# Designing a minibinder against a Chloroflexota response regulator

The target was a response regulator transcription factor from Chloroflexota, possibly just one domain of it.

Target sequence: MPATILIVEDHDVVRKSLREWLGAVFPSFDLVEAATGEEAVTLARERPLRAVVMDIGLPQMSGIEATRRIKQAAPATEVVILTIHEGAAYRADATAAGASAYVPKRKMRALLVPTLTALLRTQEESCAAA

Starting binder: GEEEEEEEEEEEELIELRIDLLIAGRELAKKGKYTKKLKRLIKNLMKALKKKDRKYILKYYKELADEDEFIREFYEEYKKEQ

The two are predicted to dock like this:
């Protein structure tokens, strides 16, 4: 079964466009979507997720809180924050919650794919060594 | 091979730019800054993206960037890749 990447974004068209893009870049992965942090946490508890692309500005539960809960439930899951927020406090909170990387949305085109590629390769090496 | 790779890269760039514009438009709407002029420019840029018309993509994107500082940040990142 292919490994899964979860895309968490509350805006339907943005979320589906991200899935289309990342699906083209990572065709061997299963791409799934969540519109809320709560849904993302539920999915992380129900099935193994290799990586999560997480927006911070979600309704109700923030992406930072969702990240914390996902990392508690599934420590091996890599979480990449993708957000419009660039303040140092947001970065610190994301790091404390266990995020593997932090990508500002305005730099998405330059950074998101290389960041995911590096994380997916690194975790594969860790698994092989175990 | 080269023509197919170039087309694939161009299509990926257009998808990425579409995502940037959707993000930018949403943020402007949330801030109450989504004026009729900005809505029209975004629509025109989206049409240019669907037609893969690079000249009009650049034209409308620059016009958008001139109207709003937040959009200009996205445009400046896009220009670095051109």
């Amino acid at each position: 079964m292919p490994a899964t990447i979860l895309i968490v974004e509350d805006h339907d068209v943005v979320r589906k466009s991200l899935r289309e893009w990342l699906g083209a870049v990572f065709p061997s992965f299963d791409l799934v979507e969540a519109a809320t942090g709560e849904e993302a946490v539920t999915l992380a508890r129900e099935r193994p997720l290799r990586a999560v692309v997480m927006d911070i500005g979600l309704p109700q539960m923030s992406g930072i809180e969702a990240t914390r809960r996902i990392k508690q439930a599934a420590p091996a899951t890599e979480v990449v924050i993708l957000t419009i927020h660039e303040g140092a406090a947001y970065r610190a909170d994301a790091t404390a919650a266990g995020a593997s990387a932090y990508v500002p949305k305005r730099k998405m085109r330059a950074l998101l794919v290389p960041t995911l590629t590096a994380l997916l390769r690194t975790q594969e090496e860790s698994c092989a060594a175990a | 091979g080269e023509e197919e790779e170039e087309e694939e890269e161009e299509e990926e760039e257009l998808i990425e730019l579409r995502i940037d514009l959707l993000i930018a438009g949403r943020e402007l709407a949330k801030k109450g800054k989504y004026t009729k002029k900005l809505k029209r420019l975004i629509k025109n840029l989206m049409k240019a993206l669907k037609k893969k018309d690079r000249k009009y993509i650049l034209k409308y994107y620059k016009e958008l960037a001139d109207e709003d500082e937040f959009i200009r940040e996205f445009y400046e990142e896009y220009k670095k890749e051109q």

All structures and binding outcomes here were computed, and none was measured in an experiment.

## 1. I15K and E16V

On the binder's first helix, Ile15 grazed target Glu20 and Trp21, while Glu16 hydrogen-bonded to Trp21 and lay against it and Arg109. With both substitutions, the binder was predicted to hold the target far more firmly, and became the current lead. Lys15 and Val16 both packed on Trp21, and Val16 kept the Arg109 contact. The target's indole ring may have preferred nonpolar neighbors, including lysine's long stem.

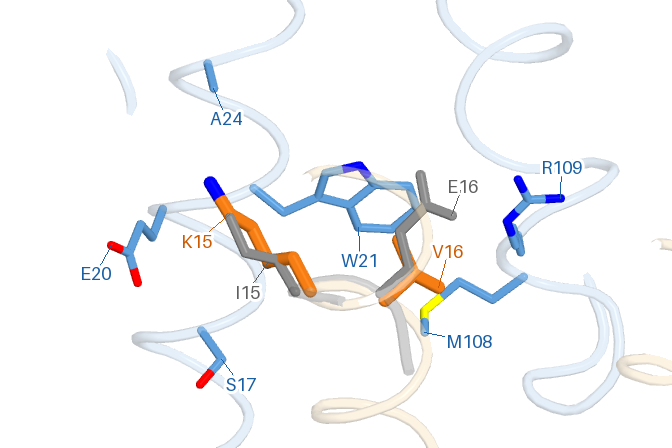
E16V and I15K near target Trp21 and Arg109, with old side chains gray, new ones orange and target residues blue. The close-ups each come from a single predicted structure, whose polar contacts are dashed; only those that persist from model to model count as bonds in the text.

## 2. F70M, F74Y and E77N

On the fourth helix, Phe70 touched target Ile84, Phe74 touched Lys105 and Arg106, and Glu77 formed a salt bridge with Arg106. The short version: likely much worse binding than the current lead's. Met70 had no stable contact, Tyr74 lost Lys105, and Asn77 hydrogen-bonded to the Arg106 backbone. Lost packing and a lost charge pair could both have mattered.

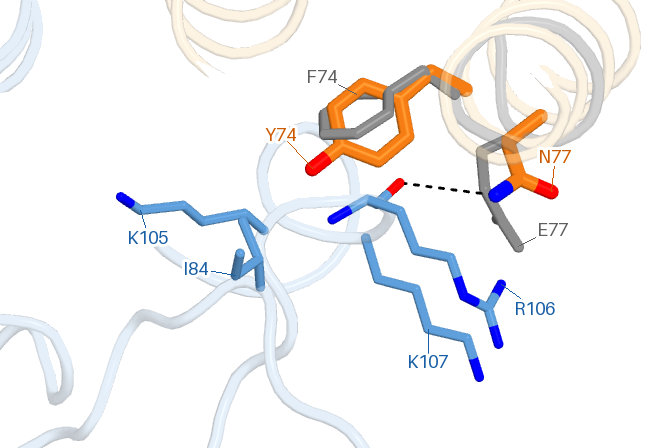
F74Y and E77N beside target Lys105, Arg106 and Lys107.

## 3. K15I, E27W and E77V

Lys15 rested on target Trp21, Glu27 on Ile84, and Glu77 on Arg106 and Lys107. According to the prediction, this mutant bound far worse than the current lead. Ile15 touched Glu20 and Trp21, Trp27 stayed on Ile84, and Val77 shifted to Arg109. Removing charges that complemented nearby target residues may have been costly.

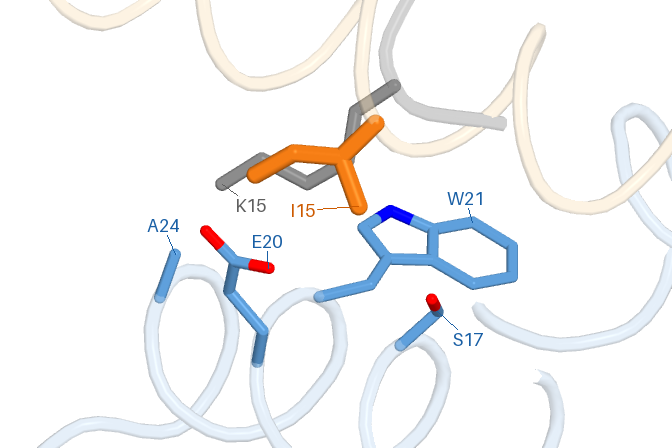
K15I near target Glu20 and Trp21.

## 4. E12M, K15Y and I23W

Glu12 and Lys15 contacted target Trp21, while Ile23 sat against Val14 and Lys105. In a word, the prediction was worse, and by a wide margin. The mutant had no reliable placement on the target. Tryptophan might have been too bulky at position 23, but there were no contacts to confirm this.

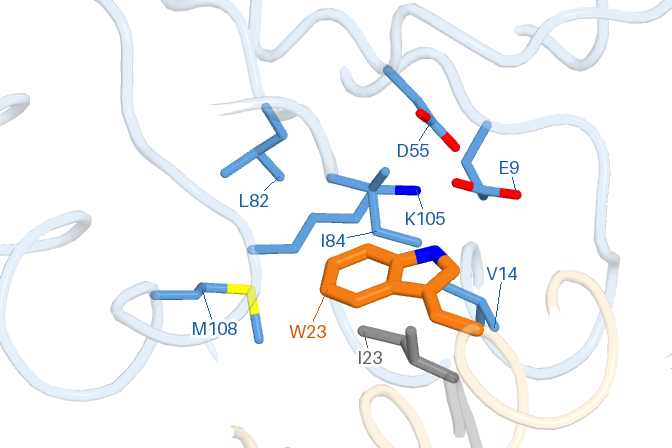
I23W among target Val14, Lys105 and Met108.

## 5. E13L, R18Y and I19Y

Glu13 touched target Arg109, Arg18 hydrogen-bonded to Ser17, and Ile19 nestled among Ser17, Leu18, Trp21 and Met108. With these substitutions, the modelled binder held the target far less firmly. Its binding position was uncertain, perhaps because tyrosine overfilled the enclosed site at position 19.

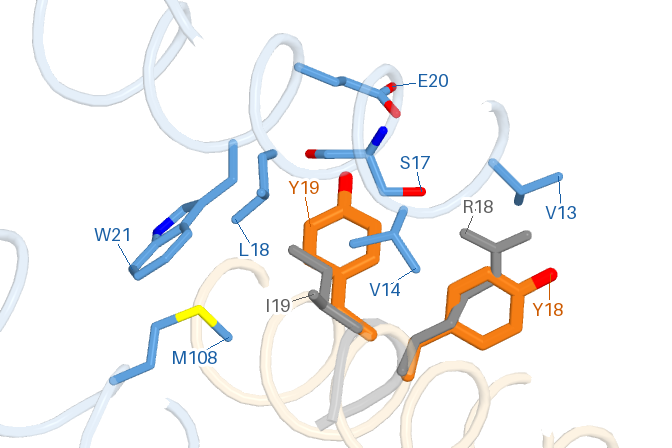
I19Y and R18Y, overlaid on the earlier design's pose, near target Ser17, Leu18, Trp21 and Met108.

## 6. R18K, I19V and R26H

Arg18 and Ile19 met the target around Ser17, and Arg26 formed salt bridges with Glu9 and Asp10. In short, binding was likely worse. Lys18 paired with target Glu20, and Val19 kept isoleucine's partners. His26 hydrogen-bonded to His11 but reached neither acid, a plausible cost of a shorter, mostly neutral side chain.

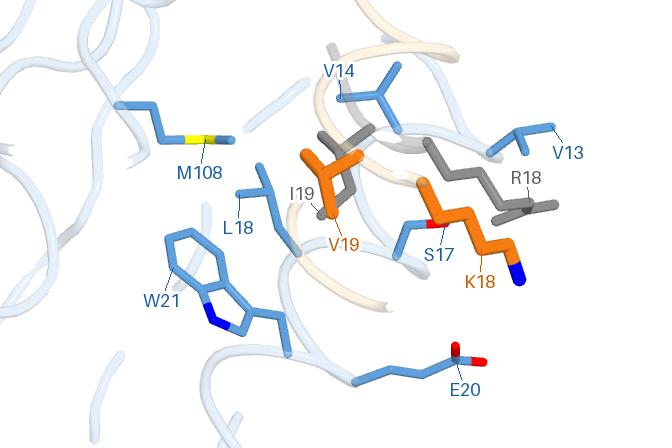
I19V and R18K near target Ser17, Glu20 and Trp21.

## 7. E10L and E13D

Binder Glu10 had no lasting contact, and Glu13 lay against target Arg109. The mutant was predicted to bind about as well as the current lead, which was retained. Leu10 stayed off the interface, while Asp13 gained a salt bridge and a backbone hydrogen bond with Arg109. Binder Lys15 lost its packing on target Trp21, so gains and losses may have cancelled.

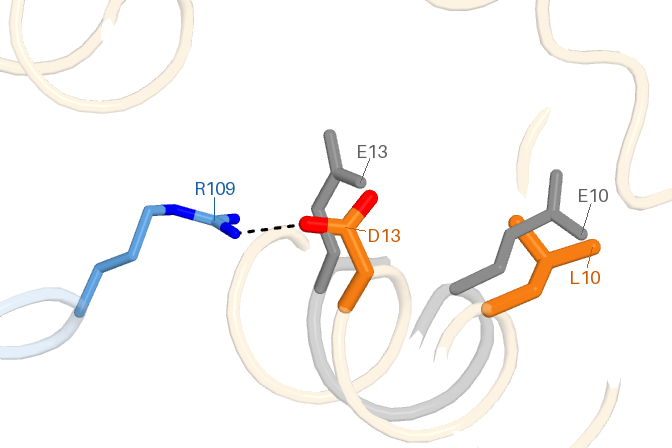
E13D and E10L, shown with target Arg109.

## 8. E12L, I19V and E81S

Glu12 hydrogen-bonded to target Trp21, Ile19 occupied the site by Leu18 and Met108, and Glu81, on the fourth helix, paired with Arg109. In a word, the prediction was better, and this mutant became the current lead. Leu12 reached target Ala24 and Val25, Val19 lost only Trp21, and Ser81 hydrogen-bonded to Arg109, which regained a salt bridge with binder Asp20. Leucine plausibly suited that nonpolar patch, though its contribution was not isolated.

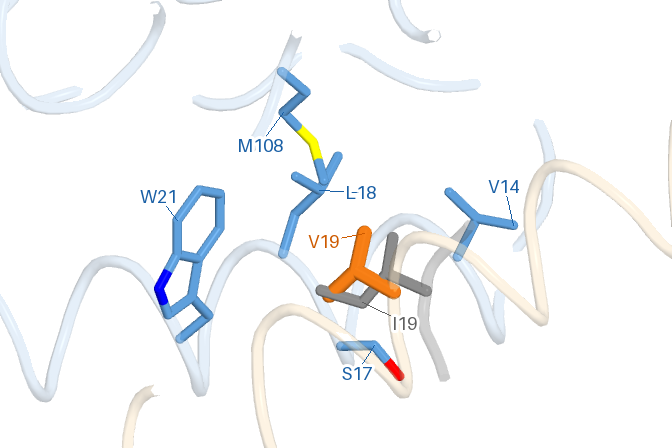
I19V among target Ser17, Leu18, Trp21 and Met108.

## 9. E13Y, V16M and V19M

Glu13 now paired with target Arg109, Val16 touched Trp21 and Arg109, and Val19 touched Ser17, Leu18 and Met108. With these substitutions, the predicted hold was far weaker. No dependable binding arrangement emerged. The longer methionines may have crowded the interface, and tyrosine could not supply the lost charge.

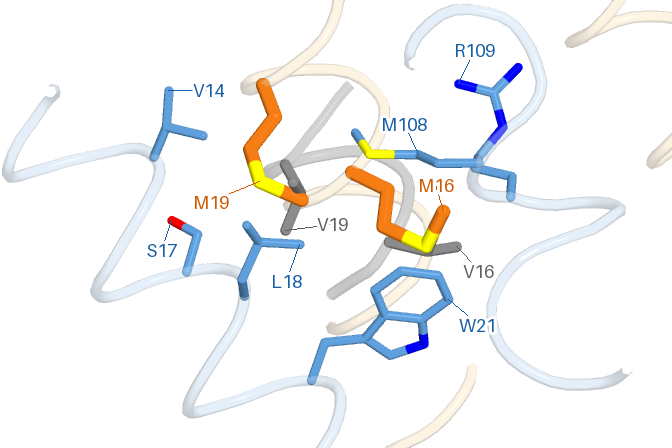
V19M and V16M near target Leu18, Trp21, Met108 and Arg109.

## 10. L12Y and I23W

Leu12 covered target Ala24 and Val25, and Ile23 contacted Val14, Lys105 and Met108. The short version: likely much worse binding. As with the earlier Trp23 mutant, the binder could not be placed with confidence. That repetition suggested limited room there, although Tyr12 could also have been responsible.

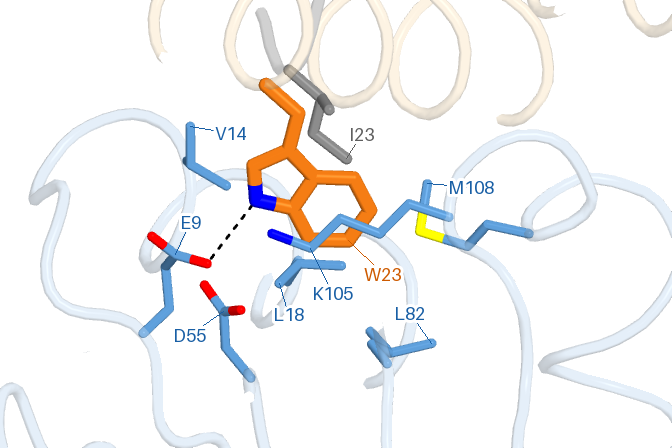
I23W beside target Val14, Leu18, Lys105 and Met108.

## 11. E73M and S81P

Glu73 formed a salt bridge with target Arg106, and Ser81 hydrogen-bonded to Arg109. According to the prediction, the mutant bound worse than the current lead. Met73 still touched Arg106 without pairing with its charge, Pro81 made no steady contact, and binder Asp20 lost its bridge to Arg109. Both target arginines thus lost polar partners, which probably explained the decline.

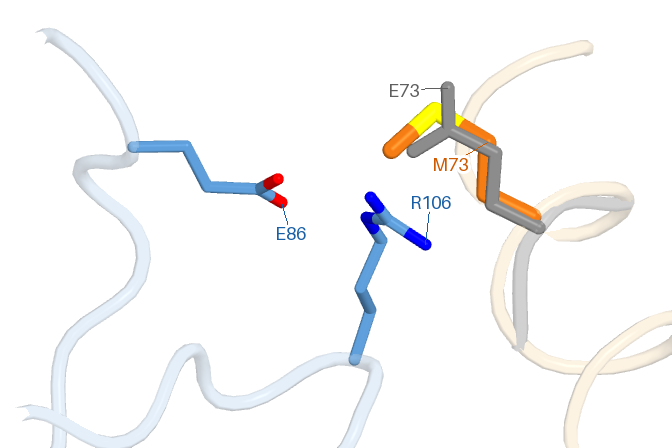
E73M near target Glu86 and Arg106.

## 12. L12W and Y78Q

Leu12 lay on target Ala24 and Val25, and Tyr78, on the fourth helix, lay against Arg109. Summed up, the prediction was much worse. The complex had no trustworthy arrangement. Tryptophan may have been too large for the patch, or the arginine may have needed its aromatic neighbor.

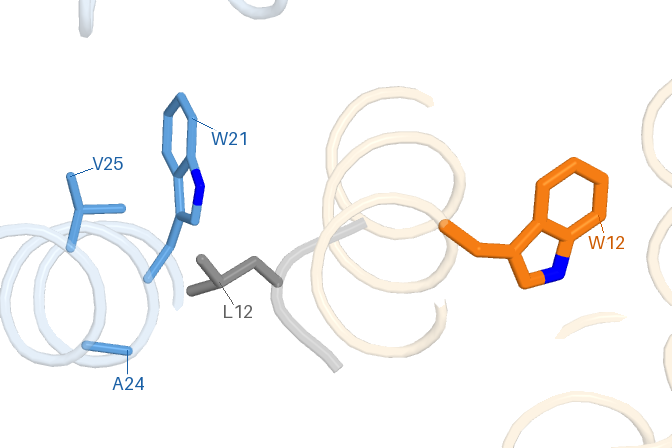
L12W, overlaid on the earlier design's pose, near target Trp21, Ala24 and Val25.

## 13. L12K, D20M and E77Y

Leu12 touched target Ala24 and Val25, while Asp20 paired with Arg109 and Glu77 rested against it. With these substitutions, the binder was predicted to hold on less firmly. Lys12 kept leucine's partners, Met20 packed on Met108 and Arg109, and Tyr77 reached Lys107 and Ala110. The new packing apparently did not repay the removal of two acids from a basic region.

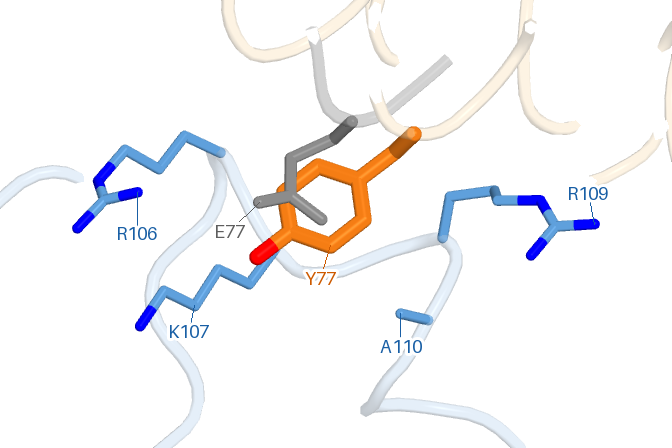
E77Y near target Lys107, Arg109 and Ala110.

## 14. K15L, R26L and E77Y

Lys15 touched target Trp21 and Ala24, Arg26 bridged to Glu9 and Asp10, and Glu77 touched Arg109. In short, binding was likely far worse. Leu15 contacted Glu20 and Trp21, and Tyr77 hydrogen-bonded to Arg106. Leu26 kept only its packing on His11, and leaving the two target acids unpaired was a probable penalty.

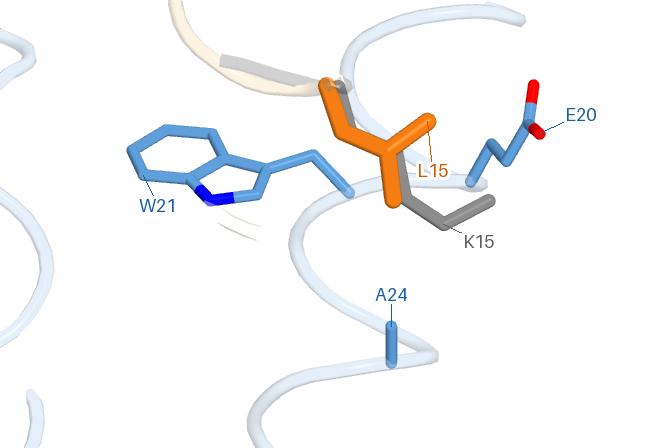
K15L beside target Glu20, Trp21 and Ala24.

## 15. L12G, K15M and E77R

Leu12 and Lys15 together covered target Trp21, Ala24 and Val25, and Glu77 adjoined Arg109. The mutant was predicted to bind far worse than the current lead. It found no convincing position on the target. Glycine removed a packing side chain and tends to loosen helices, while Arg77 may have been repelled by the target's basic residues.

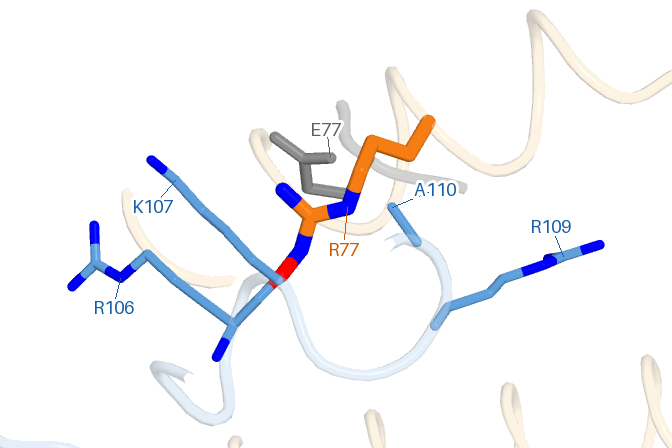
E77R near target Arg106, Lys107 and Arg109.

## 16. V16L, R26F and F74I

Val16 touched target Trp21 and Arg109, Arg26 paired with Glu9 and Asp10, and Phe74 lay on Lys105 and Arg106. In a word, the prediction was worse. Leu16 kept the same partners, Ile74 lost Lys105, and Phe26 packed on His11, Val13 and Val14. Nonpolar contact seemed a poor trade for the arginine's salt bridges.

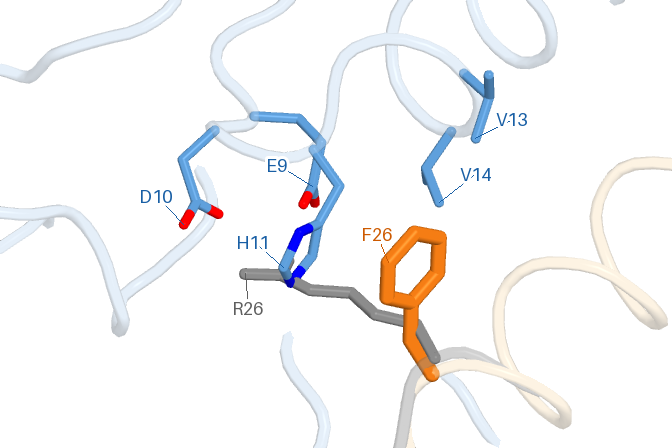
R26F near target Glu9, Asp10, His11, Val13 and Val14.

## 17. E8R, L22A and L58K

Leu22 touched target Val13, while Glu8 on the first helix and Leu58 on the third had no lasting target contacts. With these substitutions, the binder was predicted to hold the target more firmly, and became the current lead. Ala22 touched both Val13 and Val14, Arg8 only brushed Ala24 and Val25, and Lys58 stayed off the interface. Alanine may have let the helix sit closer, but the contacts did not clearly explain the gain.

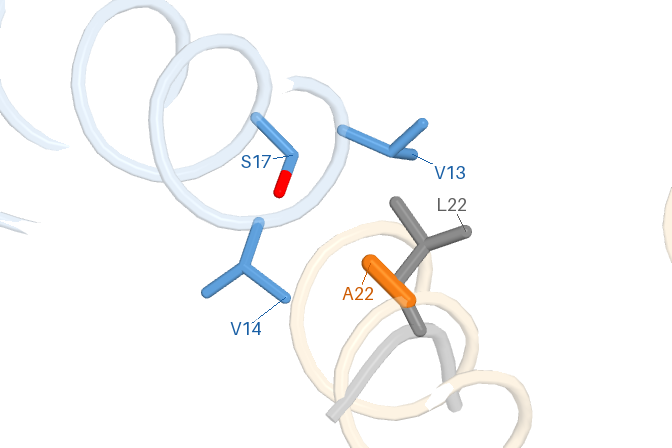
L22A beside target Val13, Val14 and Ser17.

## 18. R18K, G25A and F74Y

Arg18 grazed target Ser17, Gly25 had no steady contact, and Phe74 packed on Lys105 and Arg106. The short version: likely worse binding, so the current lead stayed. Lys18 paired with target Glu20, and Ala25 remained off the interface. Tyr74 again lost Lys105, hinting that the added hydroxyl fitted poorly.

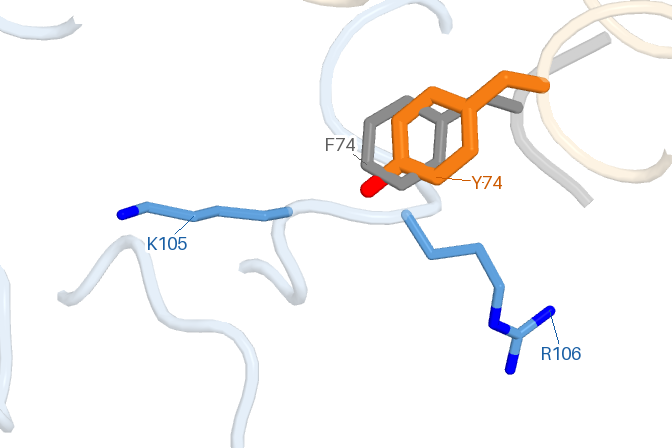
F74Y beside target Lys105 and Arg106.

## The final design

Mutant 17 was the best overall and was predicted to bind far better than the starting binder. It carried E8R, E12L, I15K, E16V, I19V, L22A, L58K and E81S.

Final binder: GEEEEEEREEELELKVLRVDLAIAGRELAKKGKYTKKLKRLIKNLMKALKKKDRKYIKKYYKELADEDEFIREFYEEYKKSQ

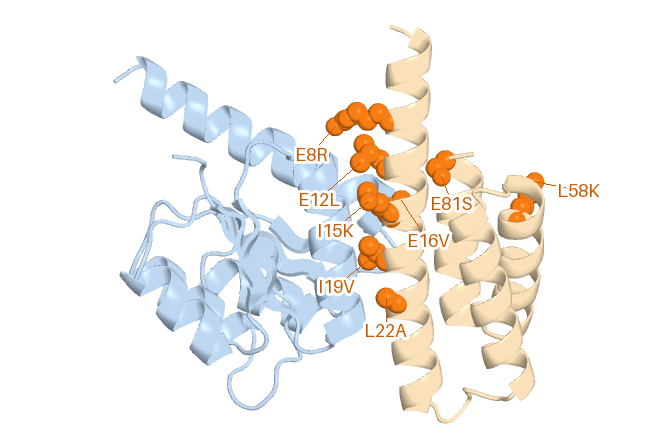
The final complex, with the target pale blue, the binder pale orange and side chains that differ from the start as orange spheres.

## What this target wants

The predictions favored compact nonpolar side chains along the binder's first helix: Leu12 on target Ala24 and Val25, Val16 on Trp21, Val19 by Leu18 and Met108, and Ala22 and Ile23 around Val14. Position 15 did best with lysine lying against Trp21.

Around this core, they favored complementary charges. Binder Arg26 paired with target Glu9 and Asp10, binder Glu13 and Asp20 with Arg109, and binder Glu73 with Arg106. On the fourth helix, Phe70, Phe74 and Tyr78 supplied aromatic packing against target Ile84, Lys105, Arg106 and Arg109.

The predictions argued against large aromatics at binder positions 12, 19 and 23, against replacing Lys15, Arg26 or Phe74, and against removing the acids at 20, 73 and 77. Because every mutant combined substitutions, these preferences remained inferences.